The starting design is a 76-residue minibinder of four helices, modelled against the Orf147a protein from Solanum. All structures and binding effects described here are computed, not measured.

Target sequence: MRGDREKVEWRKLIWSNYGAPKWLFILYLALNRRLSTKDRMAKWGVTSNLTCPLCQVEDEDIDHLFFACMFTAGIWKKLLAWQGIQRTGGKWHEEVQWVTTHMKSNTSKANVYRMVMAGTIYHVWIERNNRIFQFKQRNEEFMIRHIIRDVHGRGTHYGKIGNRLQELNVYP

Starting design: EKFKDIENIEFKILFLEKSLHMDEEFVKKLLKNKEGREFFSEFLDDIEKFVKFYLKKKGEKSEKNIEDGLKFIEKD

Folding the sequences together gives this model.
Amino acid sequence: MRGDREKVEWRKLIWSNYGAPKWLFILYLALNRRLSTKDRMAKWGVTSNLTCPLCQVEDEDIDHLFFACMFTAGIWKKLLAWQGIQRTGGKWHEEVQWVTTHMKSNTSKANVYRMVMAGTIYHVWIERNNRIFQFKQRNEEFMIRHIIRDVHGRGTHYGKIGNRLQELNVYP
Amino acid sequence: EKFKDIENIEFKILFLEKSLHMDEEFVKKLLKNKEGREFFSEFLDDIEKFVKFYLKKKGEKSEKNIEDGLKFIEKD
């Protein structure tokens, strides 16, 4: 009963989101726990190394990536603060529950939050892949500024949130 | 036969995986593994479900072919 309601409630996180379709596809996979994280790849026999490439400390699964990992937690906390939200991120189910509870509305603030969340999940996933497959890495500050830049770049096309994005303080 | 249908879609998945910055050789290695091929079958199903889910909200017909959906995701 409770699990069925949670699935229904996250639909708006996808349907009412100004993020790029590519961002929303990765978010959709995350919501359904179908990202090809290392815990899953090990079950397929294609990797024996479970260590998260972002923090190099703990094993990777979806709860680690979003957002128990010290690298991704740092990024997410600063992006929340940028929006004026004072909270520390948690594990994946906690983050989904929080957004579906507190950022459900069609206000500019809620729409920006959902868009930033989608952009963050996408760029974290891409950075994780870059480190594993491309032998490239970017630090936390680069990631934060890149996410903010991409959100602004898309957001200016939507009058409902463009003015809100202009009002947000420059990332410290 | 089913494998044959998967191979036609595999070119599109490999293209998307390149767009997501995954190594082509790793994707090919995964496709040689039974569990890896099952994952890609599920991945194709996920693409189709997502495209239908997303396009339904935009008021577009859910009958759009999967190739148009893949291009939609790719163009971000």

Helix 3 supplies much of the interface. Its F43, I47 and F50 gather around target F25, while E42 and D46 form salt bridges with target R34. At one end, binder E35 and F39 meet target W44, and at the other, binder F53 and K57 meet target W15. The loop after helix 1 and the adjoining helix 2 cover target F133 and V46, and helix 4 rests near target P21 and K22. Each round edits the best design so far, called the reference.

Round 1 changes F to G at position 50, and computed binding goes down sharply. In the reference, this helix 3 ring lies against target L24, F25 and Y28, whereas the variant cannot be placed reliably. Glycine probably leaves that hydrophobic patch uncovered and may also loosen the helix.

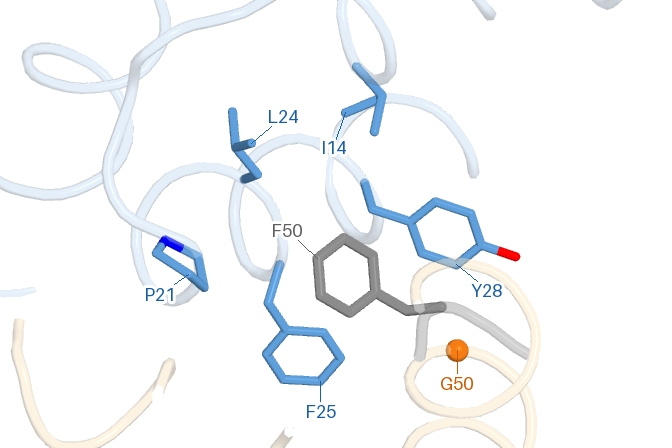
F to G at position 50, overlaid on the reference pose, with the old side chain gray, the new residue orange and target I14, P21, L24, F25 and Y28 blue. Each close-up shows one of several predicted models, with close polar atoms joined by dashes; the text follows the consensus of the predictions, so the two can differ.

In round 2, F to W at position 39 ranks worse. The larger ring keeps the contacts with target S36 and W44 and adds a hydrogen bond to the backbone of target R34. Farther away, binder F53 loses target R11 and binder F72 loses target P21, suggesting that the added bulk shifts how the binder sits.

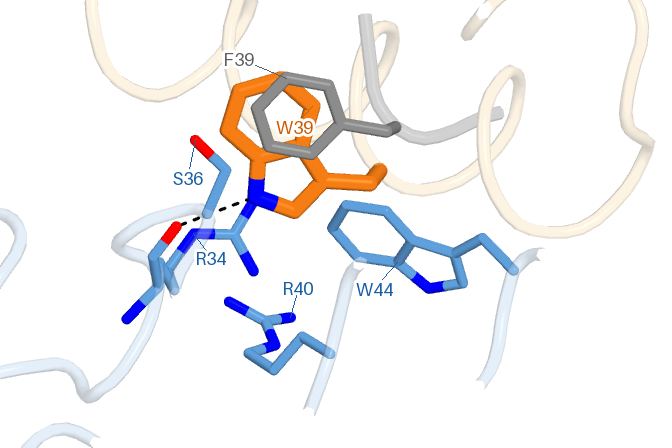
F to W at position 39, beside target R34, S36, R40 and W44.

Round 3 combines F to A at position 43, F to W at position 50 and K to I at position 57, and predicted binding is far weaker. The original helix 3 residues cover target F25, the patch around it and target W15, respectively. The variant has no dependable placement, and the loss cannot be assigned to any one edit.

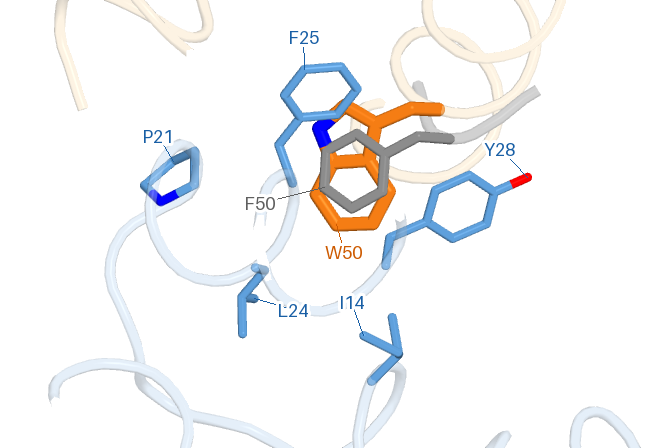
F to W at position 50, among target I14, P21, L24, F25 and Y28.

With M to L at position 22 in round 4, the modelled interface improves. Both side chains lie against target F133, but the neighbors gain contacts: binder L20 makes a backbone hydrogen bond to target W125, and binder H21 makes one to target N129 while also touching target Y122. The branched, less flexible leucine may seat this loop better. The edit is carried forward.

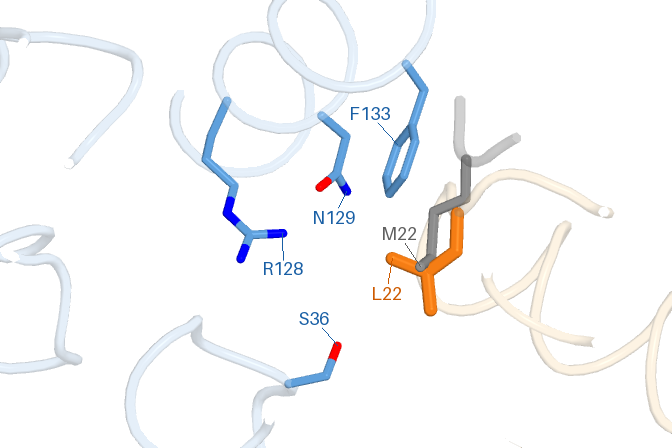
M to L at position 22, near target S36, R128, N129 and F133.

Round 5 pairs L to V at position 22 with F to H at position 53, and computed binding goes down. Valine still reaches target F133, although binder H21 loses target Y122 and binder K29 and L30 lose target V46. Histidine keeps target W15 but not I14. Reduced packing at either site could be responsible.

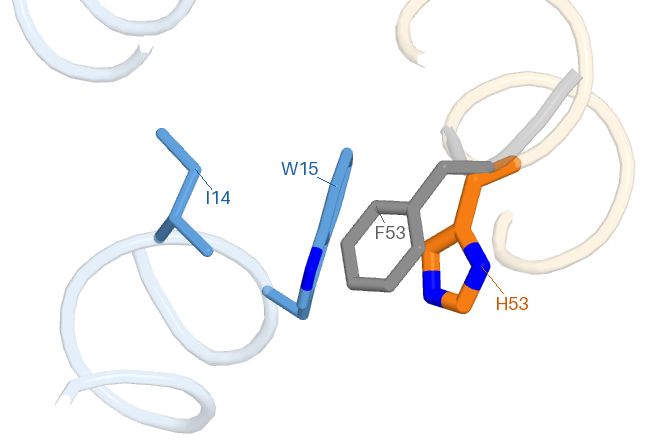
F to H at position 53, with target I14 and W15.

In round 6, E to A at position 35 with F to W at position 50 ranks far worse. Alanine still touches target W44, and tryptophan adds target I14 to the phenylalanine's partners. However, binder D46 loses target L29, and helix 4 gives up contacts with target P21 and K22. The bigger ring may push neighboring parts of the interface apart, though its effect is not isolated.

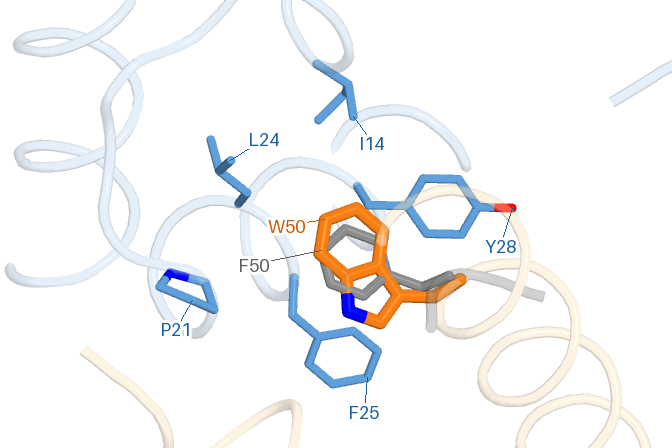
F to W at position 50, shown with target I14, P21, L24, F25 and Y28.

Round 7 introduces E to D at position 35, D to G at position 46 and F to S at position 53, a set computed to be strongly unfavorable. In the reference, these residues meet target W44, L29 and R34, and I14 and W15, respectively. No reliable arrangement emerges for the variant. Removing a salt bridge and placing glycine within helix 3 are plausible contributors.

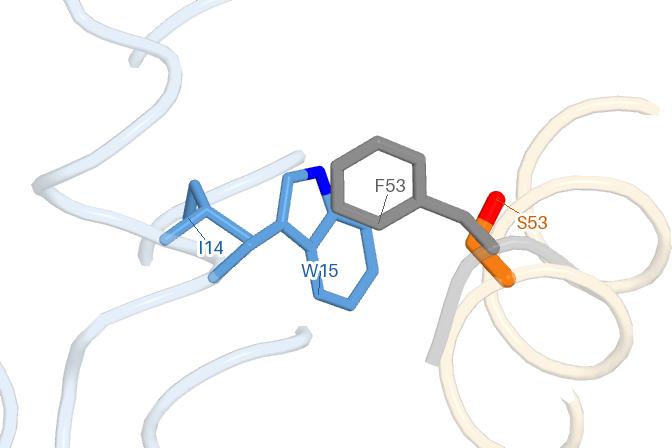
F to S at position 53, next to target I14 and W15.

K to S at position 57, in round 8, leaves predicted binding essentially unchanged. Serine touches target W15 as lysine does, so the long charged chain seems dispensable in this setting. The reference keeps its lysine.

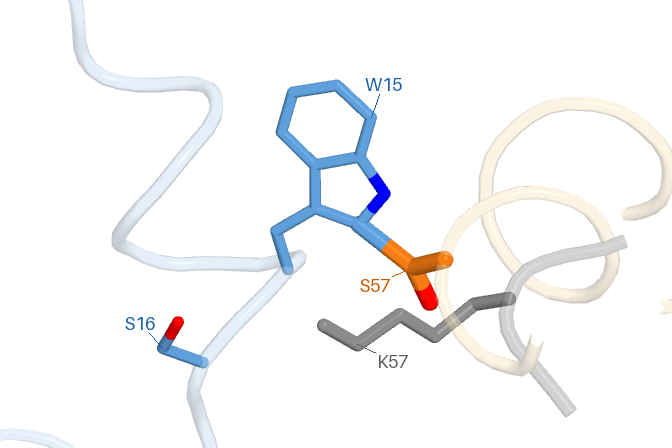
K to S at position 57, with target W15 and S16.

Round 9 changes E to Q at position 35 and ranks about level with the reference. Both residues rest against target W44, which suggests that the negative charge matters little here. The edit is not retained.

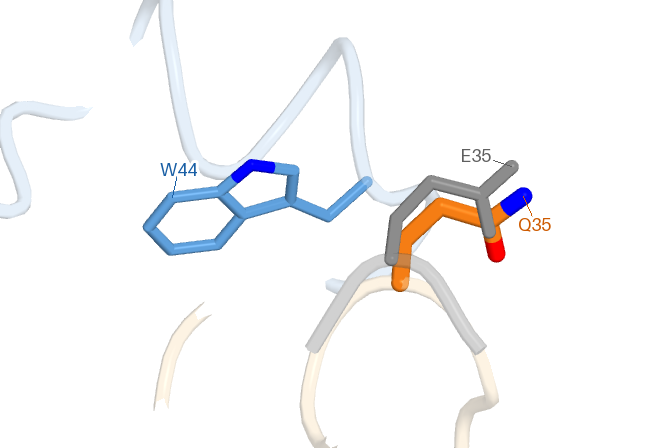
E to Q at position 35, beside target W44.

Round 10 brings L to Y at position 22, F to L at position 26 and Y to L at position 54, and the modelled interface deteriorates greatly. The new tyrosine keeps target F133, reaches target W125 and hydrogen-bonds to target S36. Meanwhile, position 26 in helix 2 loses target V46, and position 54 in helix 3 trades target L24 for P21. The lost packing may outweigh the gains, or tyrosine may fit the loop poorly despite its added contacts.

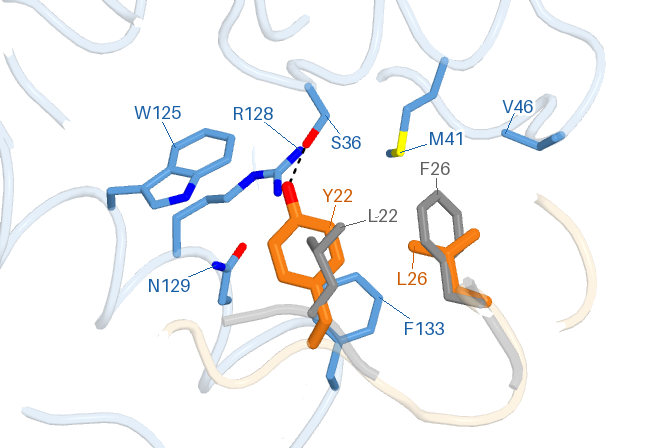
L to Y at position 22 and F to L at position 26, among target S36, M41, V46, W125 and F133.

In round 11, the edits are S to I at position 19, F to A at position 39 and K to R at position 58, and computed binding goes up. In helix 1, serine only grazes target F25 and I26, whereas isoleucine settles against target K22, and binder F15 and L20 now reach target F25. Alanine keeps the contact with target W44, which binder F43 joins, and neither residue at position 58 engages the target consistently. Closer hydrophobic packing may compensate for losing the contacts gained in round 4, but no single edit can be credited. All three enter the reference.

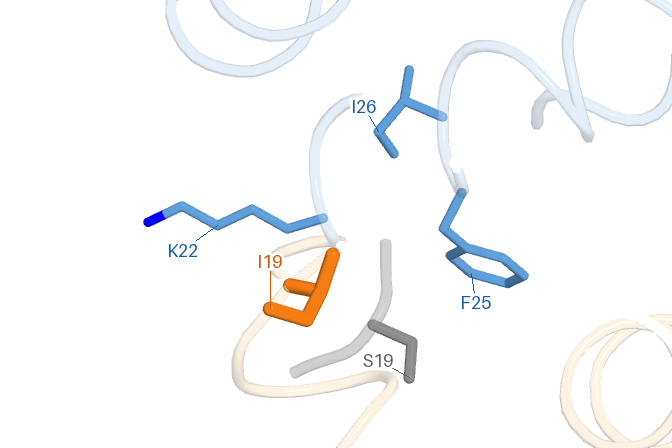
S to I at position 19, near target K22, F25 and I26.

Round 12 makes D to G at position 46 and K to D at position 49, giving much weaker predicted binding. Binder D46 lies against target Y28 and L29 and pairs with target R34, while glycine only skims the surface. Position 49 has little contact with target Y28 before or after. The lost salt bridge and packing, perhaps with a less stable helix 3, are the likelier cause, although the charge reversal may contribute.

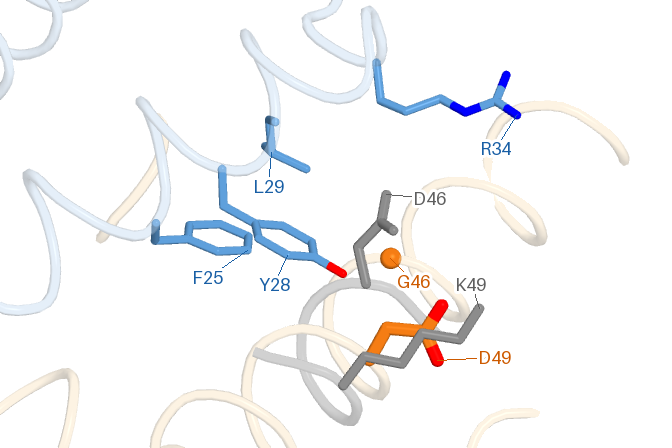
D to G at position 46 and K to D at position 49, with target F25, Y28, L29 and R34.

Round 13 joins F to M at position 26 with F to K at position 53, and the pair is computed to be favorable. Methionine retains target V46 and F133 but loses M41, and lysine retains target W15 but loses I14. These local contacts do not explain the gain. Elsewhere, binder I19 acquires a backbone hydrogen bond to target W125 and binder L22 reaches target S36, while binder L20 loses target F25 and N129, so a broader resettling may be involved. Both edits are kept.

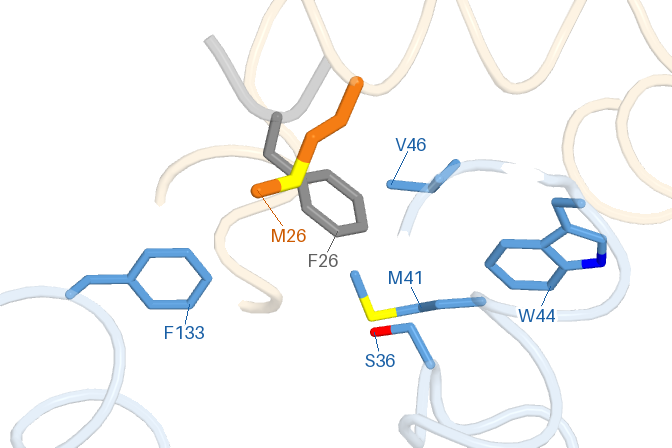
F to M at position 26, among target S36, M41, W44, V46 and F133.

With L to V at position 30 and K to L at position 57 in round 14, computed binding goes down steeply. The two positions still touch target W44 and W15, respectively, but leucine cannot make lysine's hydrogen bond to the W15 backbone. Binder F43 also loses target W44, and binder L20 loses target L29 and W125. The missing bond could matter, as could the shorter reach and poorer helix propensity of valine.

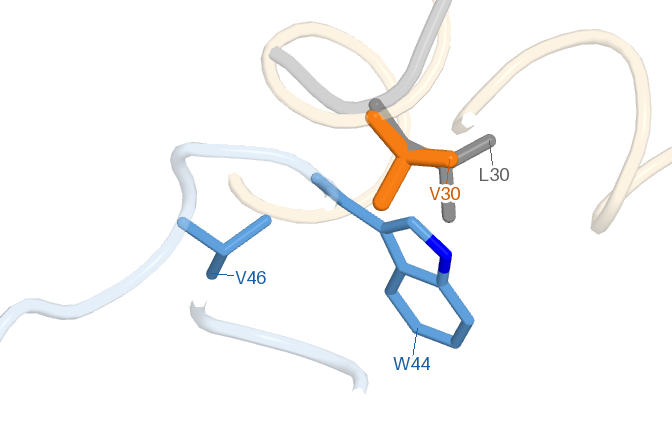
L to V at position 30, beside target W44 and V46.

Round 15 changes F to M at position 15, and predicted binding is weaker. The helix 1 phenylalanine rests on target F25, whereas methionine finds no lasting partner, and nearby binder residues rearrange their contacts. Packing between the two aromatic rings therefore appears useful, and the phenylalanine stays.

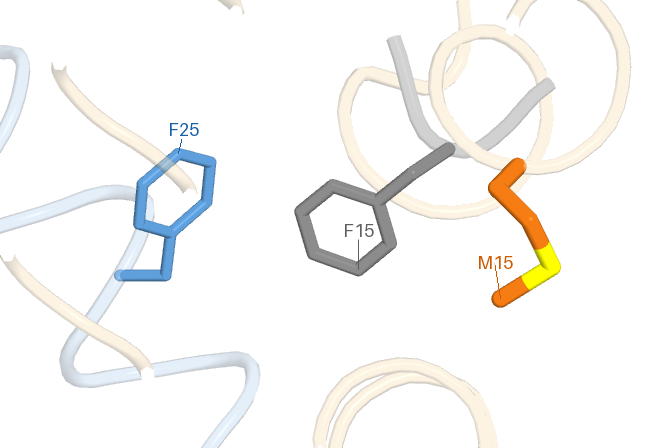
F to M at position 15, with target F25.

The best design overall is the reference from round 13, which ranks far better than the start and has a confidently predicted interface. It carries S to I at position 19, M to L at position 22, F to M at position 26, F to A at position 39, F to K at position 53 and K to R at position 58.

Final design: EKFKDIENIEFKILFLEKILHLDEEMVKKLLKNKEGREAFSEFLDDIEKFVKKYLKKRGEKSEKNIEDGLKFIEKD

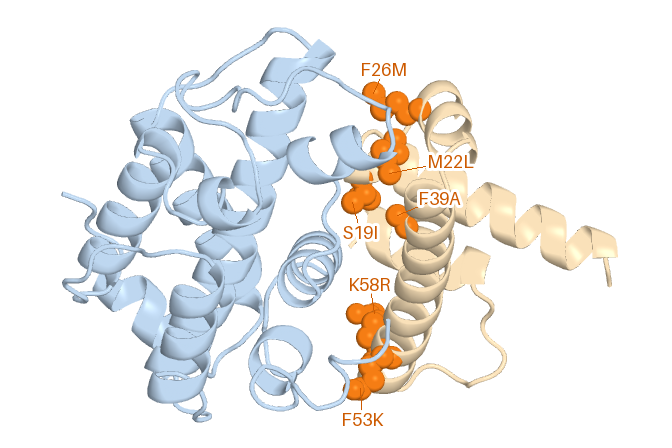
The final complex, with the target pale blue, the binder pale orange and the side chains that differ from the start as orange spheres.

Against this target, the predictions favor a binder that covers the hydrophobic surface around target F25 with well-fitted side chains. Phenylalanines at binder positions 15 and 50 have the most direct support, with isoleucines at 19 and 47 alongside. Next to this patch, the favored designs keep aspartate at 46 to pair with target R34. They also use leucine at 22 in the loop, and leucine at 30 with phenylalanine at 43 against target W44. Of these last choices, only leucine at 22 is tested alone.

Not every aromatic contact appears necessary, since methionine at binder position 26, alanine at 39 and lysine at 53 all occur in combinations that rank better. Glutamine at 35 and serine at 57 are tolerated where tried. The predictions disfavor glycine at 50, tryptophan at 39 and methionine at 15, along with the combinations containing glycine at 46 or tryptophan at 50. They argue against adding bulk for a local contact when it costs packing elsewhere in the interface.